Interviewer: The target is ribonuclease VapC from Opitutae.

Its sequence: MTAHYHLDANVVLRFLRNDDPKQSPAAARLFARAKDGKVELSITAVTVAEIFYVLARIYKHARPEAASLILPLCQSAIVGVEQRHRVLDALHRVAKANVDFGDAYLAATAAEHGEQIASFDRDLQAFTDVTTVVPA

The starting nanobody: EVQLVESGGGLVQPGGSLRLSCTTSTSSIFFFEMGWYRQAPGKQRELVASIALALVTKYADSMKGRFTISRDNARNTVFLEMNNLTTEDTAVYYCNARSYTEDGDLIDYWGQGTQVTVSS

Designer: Every structure and binding outcome here comes from prediction rather than measurement.

Interviewer: The first trial is F32Q in the binder's CDR1, where the phenylalanine has no consistent target contact. What happens?

Designer: Predicted affinity rises sharply, and this becomes the template, the design that further substitutions build on. Q32 rests against target F15, N18 and A28, and the pose shifts: binder I29 takes over target P72 and L73 from binder F30, which moves to target K35. Removing a bulky ring may let the loop settle better.

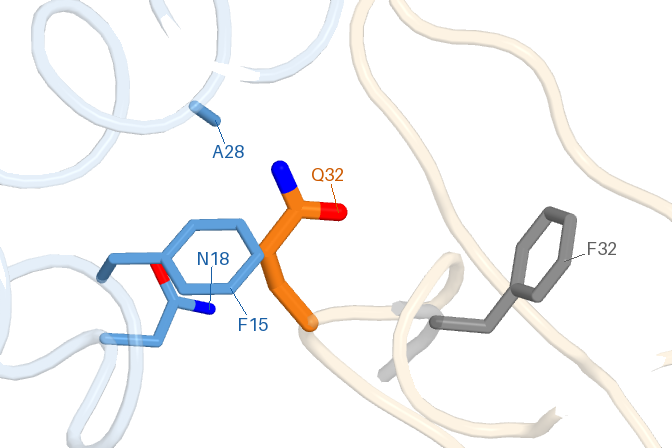
F32Q beside target F15, N18 and A28, with the old side chain gray, the new one orange and target residues blue. Throughout, dashed lines are the polar contacts of just the one model drawn; the text follows the consensus of the predictions, so the two can differ.

Interviewer: What about A52R in CDR2? The alanine lies against target R17.

Designer: It is predicted to weaken binding, so A52 stays. The arginine reaches target N18, but two hydrogen bonds disappear, from binder E33 to N18 and between the backbones of binder L53 and target L16. A long, positive side chain probably fits poorly beside R17.

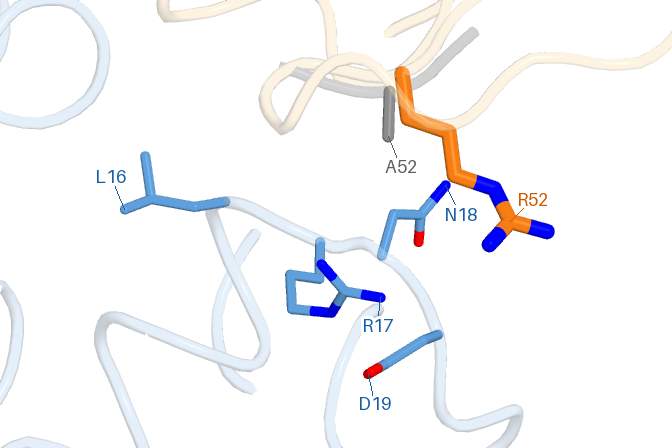
A52R with target L16, R17, N18 and D19.

Interviewer: Next are F30Y and L53Y together. F30 touches target K35, while L53 touches target F15 and L16 and makes that backbone bond.

Designer: The pair is predicted to bind better and joins the template. Y30 contacts target K35 and I78. Y53 lies against target L16 and L69 and hydrogen-bonds to the L69 backbone. Tyrosine's ring and hydroxyl plausibly suit that patch, though this trial cannot apportion the credit.

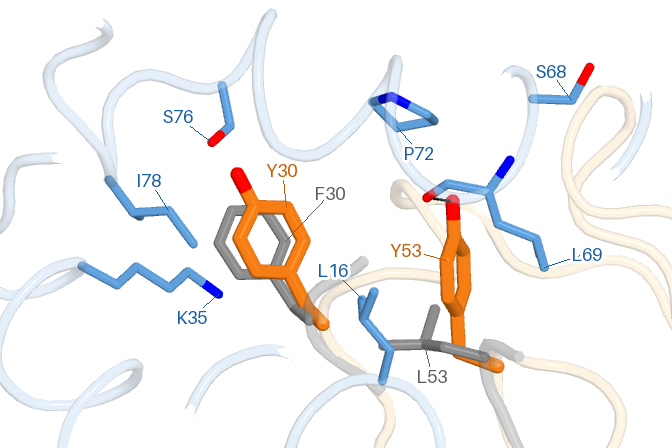
F30Y and L53Y with target L16, K35, L69 and I78.

Interviewer: And A54D with L55F? A54 touches target L16 and R17, bonding backbone to backbone with L16, and binder L55 touches target H61 and E65.

Designer: The predicted effect is strongly negative, and neither is kept. D54 forms a salt bridge with R17, and F55 meets target E65 and L69. However, the L16 bond goes, as do the bonds from binder Q32 and E33 to target N18. The new charge pair apparently cannot compensate.

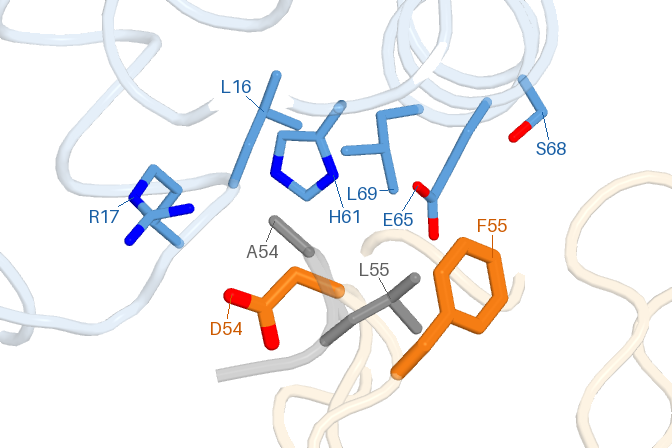
A54D and L55F among target L16, R17, H61, E65 and L69.

Interviewer: How about E33N with A52Y? E33 hydrogen-bonds to target N18, and A52 sits against target R17.

Designer: Predicted affinity falls steeply, so the template stands. No reliable pose emerges, leaving no contacts to interpret. Crowding at 52 or disruption of the N18 bond could be responsible.

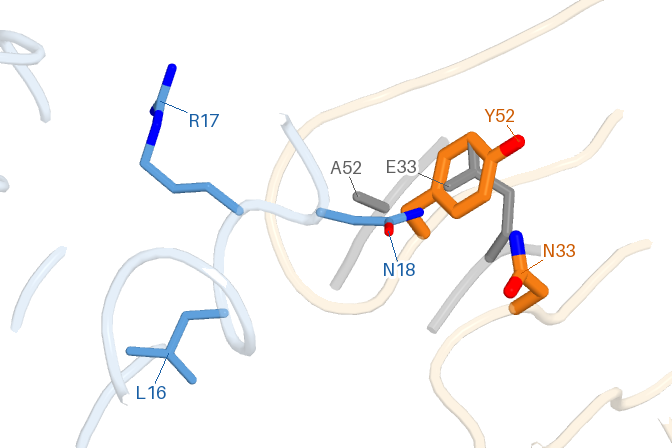
E33N and A52Y near target L16, R17 and N18.

Interviewer: A52K changes that same neighbour of R17. It comes with Y100N in CDR3, where the tyrosine covers target P25, A28 and R29.

Designer: Together they are predicted to diminish binding greatly, and both are dropped. The binder's placement is again uncertain. Lysine may be repelled by R17, and asparagine offers much less surface to the target helix, but their effects cannot be separated.

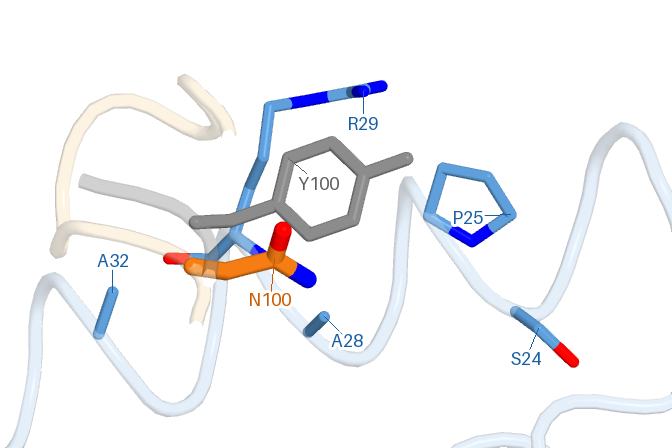
Y100N, laid onto the template's pose, with target P25, A28 and R29.

Interviewer: What of I29T with A54L? I29 contacts target P72 and L73, and A54 contacts target L16 and R17.

Designer: This variant is predicted to bind far worse and is set aside. T29 only grazes target F15 and P72. L54 keeps the alanine's contacts and adds the target's L55 and L69. Lost hydrophobic contact at 29 could explain the result, as could extra bulk at 54.

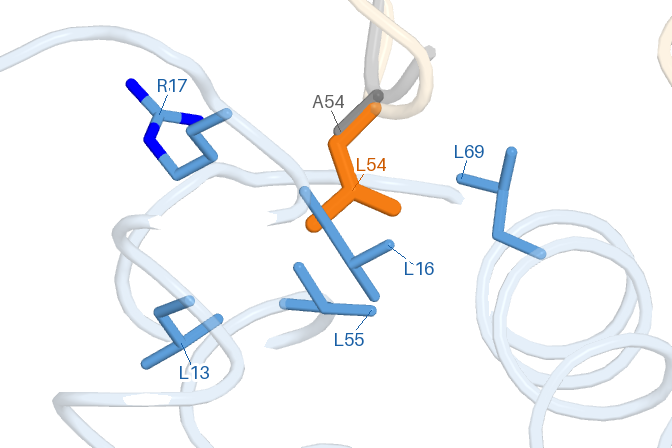
A54L with target L13, L16, R17, L55 and L69.

Interviewer: Y53D replaces the tyrosine lying on target L16 and L69. How does it fare?

Designer: Predicted affinity falls a long way, with no dependable pose, so Y53 remains. Aspartate would put a charge against two leucines, where shedding its water is probably costly.

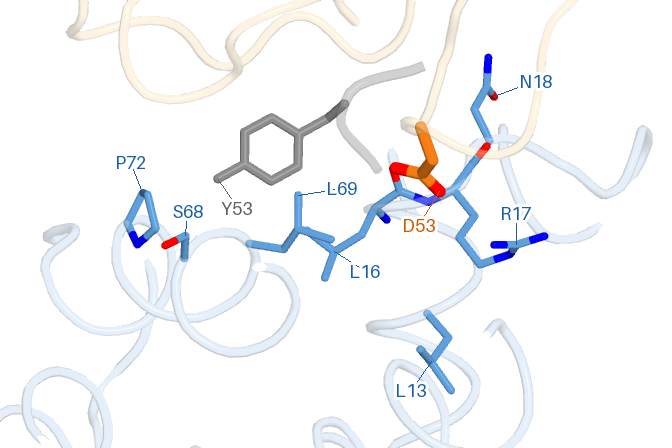
Y53D, laid onto the template's pose, near target L16, L69 and P72.

Interviewer: What does E102D do? The glutamate touches target A32, R33, K38 and the similarly charged D36.

Designer: Predicted binding is about the same, and the template keeps E102. Aspartate makes a salt bridge with K38 but remains close to D36, so shortening the side chain probably leaves the repulsion unresolved.

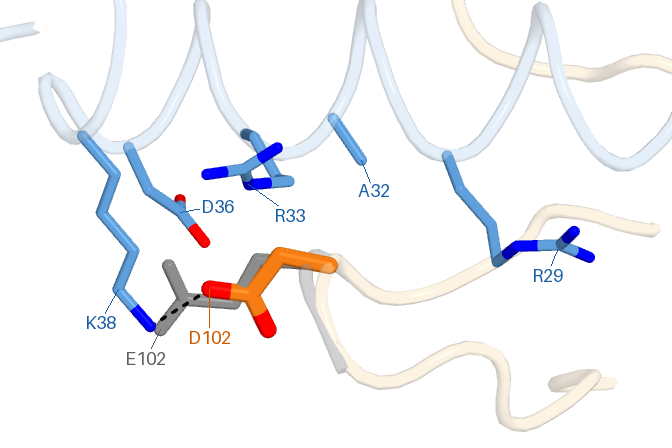
E102D beside target A32, R33, D36 and K38.

Interviewer: Y30F restores the original residue where tyrosine touches target K35 and I78.

Designer: The predicted effect is neutral, and Y30 stays. Phenylalanine touches the same two residues, so the hydroxyl seems dispensable. That points to L53Y as the source of the earlier pair's gain.

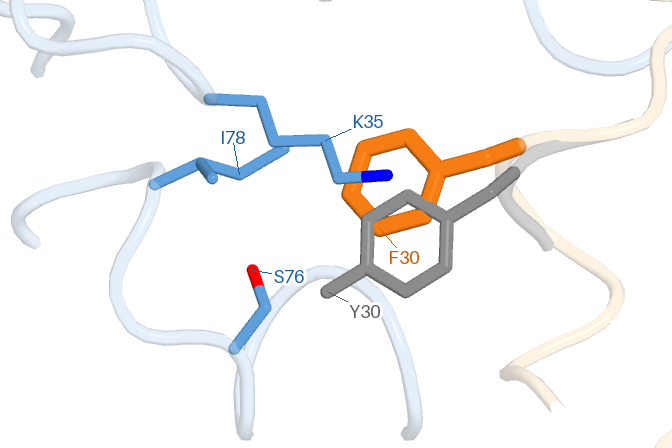
Y30F with target K35, S76 and I78.

Interviewer: And A54Q alone, at the alanine that sits on target L16 and R17?

Designer: It is predicted to weaken binding severely, so alanine is retained. Glutamine hydrogen-bonds to the R17 backbone, but the L16 backbone bond is lost, along with the bonds from binder Q32 and E33 to target N18. All three variants with a larger residue here fare badly, suggesting that close approach needs a small one.

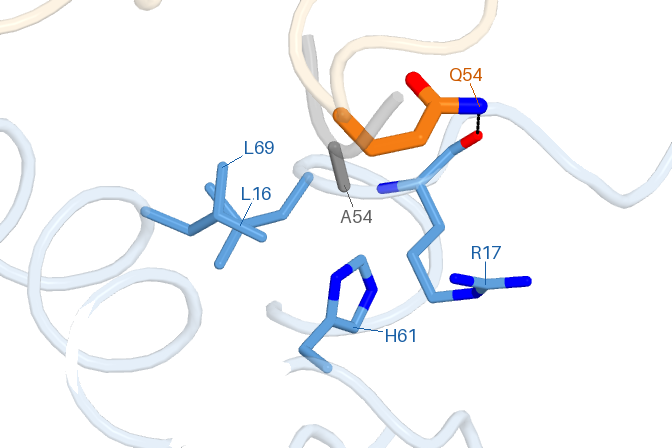
A54Q with target L16, R17, H61 and L69.

Interviewer: Now Y53Q with Y100F. Y53 contacts target L16 and L69, and Y100 contacts target P25, A28 and R29.

Designer: The predicted effect is negative, and both tyrosines stay. Q53 touches target F15 and bonds to the L16 backbone but gives up L69. F100 keeps P25 and A28 while losing R29, and binder Q32 leaves target N18. Either substitution could be responsible.

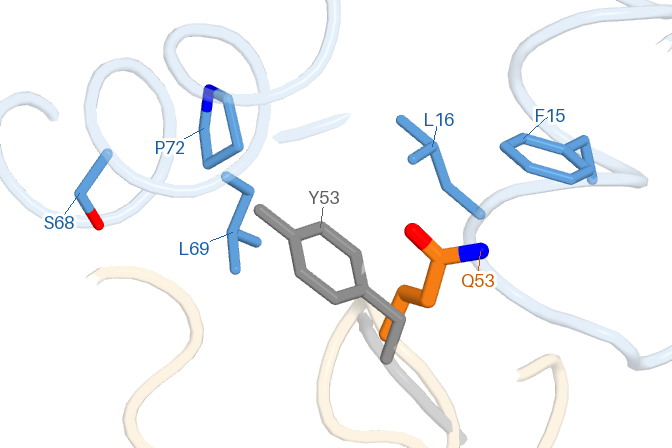
Y53Q near target F15, L16 and L69.

Interviewer: What about E102S, replacing the glutamate among target A32, R33, D36 and K38?

Designer: Serine is predicted to boost binding and enters the template. It hydrogen-bonds to D36 and K38, and binder D103 gains a salt bridge with K38, although binder Q32 loses its bond to target N18. Since aspartate made little difference, removing the negative charge beside D36 is the likely benefit.

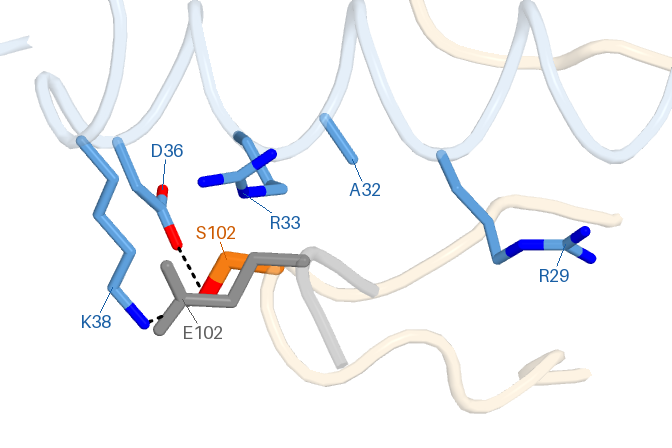
E102S beside target R33, D36 and K38.

Interviewer: Y30F comes up again on this template, with the tyrosine still against target K35 and I78.

Designer: Predicted affinity hardly moves, and the template is unchanged. Both contacts persist, so either ring appears to serve.

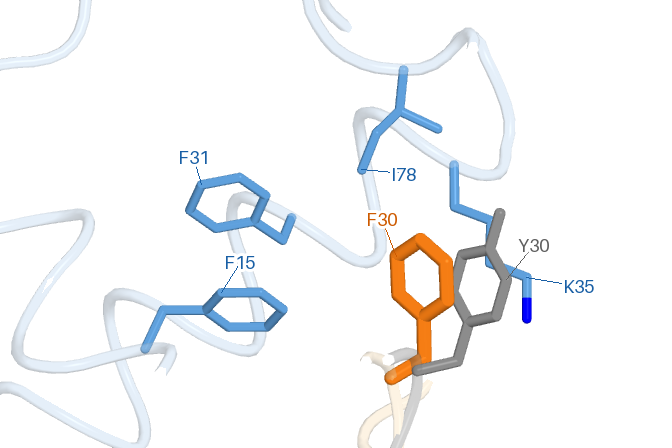
Y30F with target F15, F31, K35 and I78.

Interviewer: And Q32P? The glutamine now touches target F15 and A28.

Designer: It is predicted to bind about equally well, and Q32 stays. Proline keeps only the F15 contact. This suggests that the gain from F32Q owed more to removing phenylalanine than to adding an amide.

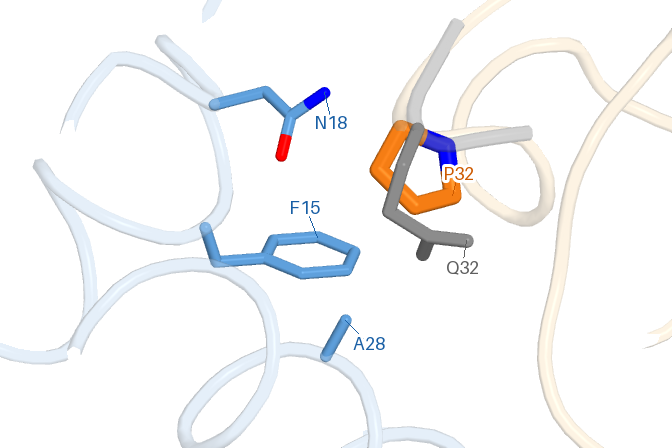
Q32P beside target F15, N18 and A28.

Interviewer: How do Y53L and V56P fare together? Y53 lies on target L16 and L69, and V56 on target R17.

Designer: They are predicted to diminish binding sharply, and neither is carried forward. L53 returns to target F15 and L16, without the L69 bond. P56 touches target R17 and D19, while binder A54 loses R17 and binder L55 loses target E65. Proline may distort the loop, compounding the loss of tyrosine.

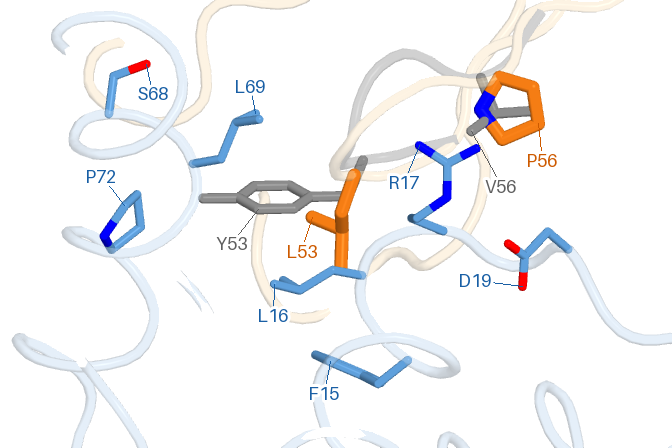
Y53L and V56P with target F15, L16, R17, D19 and L69.

Interviewer: Next is S102Y with G104Y. S102 hydrogen-bonds to target D36 and K38, and G104 just brushes target R29.

Designer: Predicted affinity falls heavily, so the template holds. Y104 rests on R29 and hydrogen-bonds to target R33, but Y102 makes neither of serine's bonds, and binder D103 loses its salt bridge with K38. Two large rings may crowd the loop, or it may need glycine's flexibility.

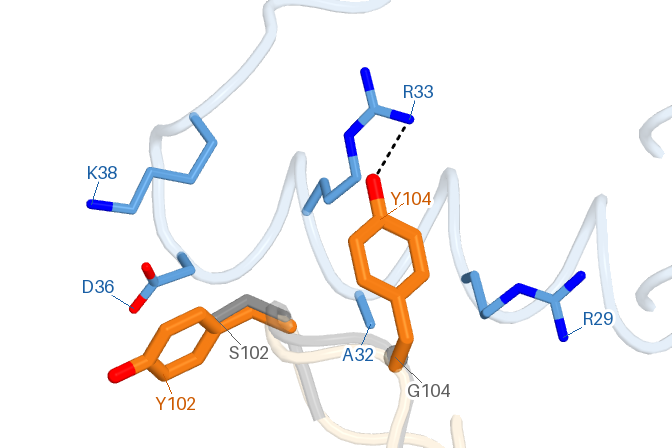
S102Y and G104Y with target R29, R33, D36 and K38.

Interviewer: What about Y30Q with S102G? Y30 touches target K35 and I78, and S102 touches target R33, D36 and K38.

Designer: Predicted binding is essentially unchanged, and neither is adopted. Q30 only skims K35, while G102 bonds to D36 through its backbone. The thinner contacts don't explain the tie. Unless the substitutions offset each other, neither original side chain seems essential.

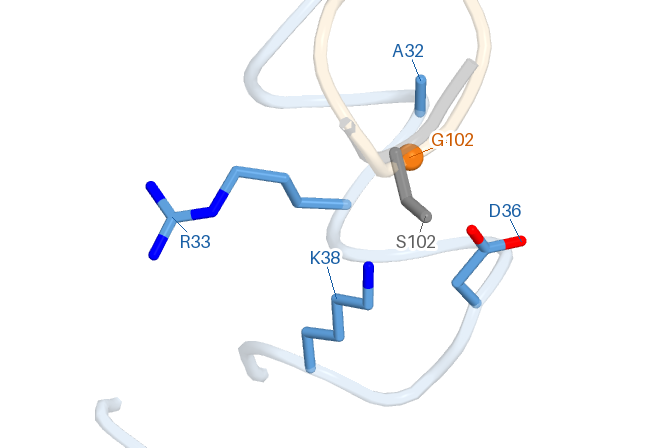
S102G near target A32, R33, D36 and K38.

Interviewer: Which design is best overall?

Designer: The template carrying F30Y, F32Q, L53Y and E102S, which is predicted to bind far better than the start, with a confidently modelled interface.

Its sequence: EVQLVESGGGLVQPGGSLRLSCTTSTSSIYFQEMGWYRQAPGKQRELVASIAYALVTKYADSMKGRFTISRDNARNTVFLEMNNLTTEDTAVYYCNARSYTSDGDLIDYWGQGTQVTVSS

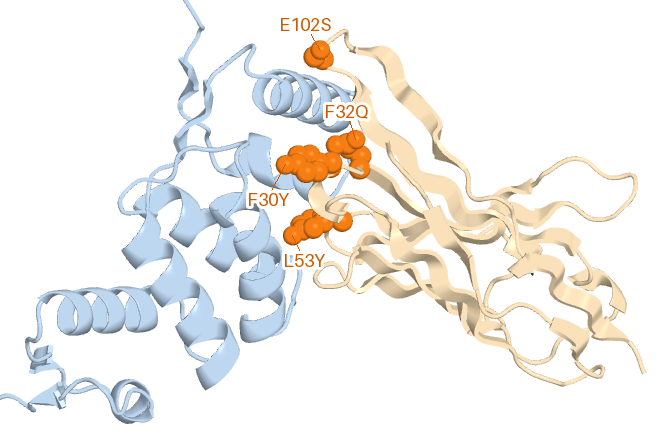
The whole final complex, with the target pale blue, the binder pale orange and side chains that differ from the start as orange spheres.

Interviewer: What does this target want from a binder?

Designer: In CDR1, the predictions favor hydrophobic I29 against target F15, P72 and L73, and E33 bonded to target N18, though neither was changed alone. Glutamine or proline suits position 32 better than phenylalanine, and position 30 is tolerant.

In CDR2, they favor tyrosine at 53, spanning target L16 and L69, between small alanines at 52 and 54 that sit close to target R17. In CDR3, they favor Y100 along target P25, A28 and R29, and a small, uncharged residue at 102 beside target D36, with binder D103 pairing with target K38.

They argue against bulk at 52 or 54, negative charge at 53 or 102, and paired tyrosines at 102 and 104. Proline at 56 is also suspect. A new salt bridge or hydrogen bond is no guarantee of better predicted binding, especially when existing bonds are lost along the way.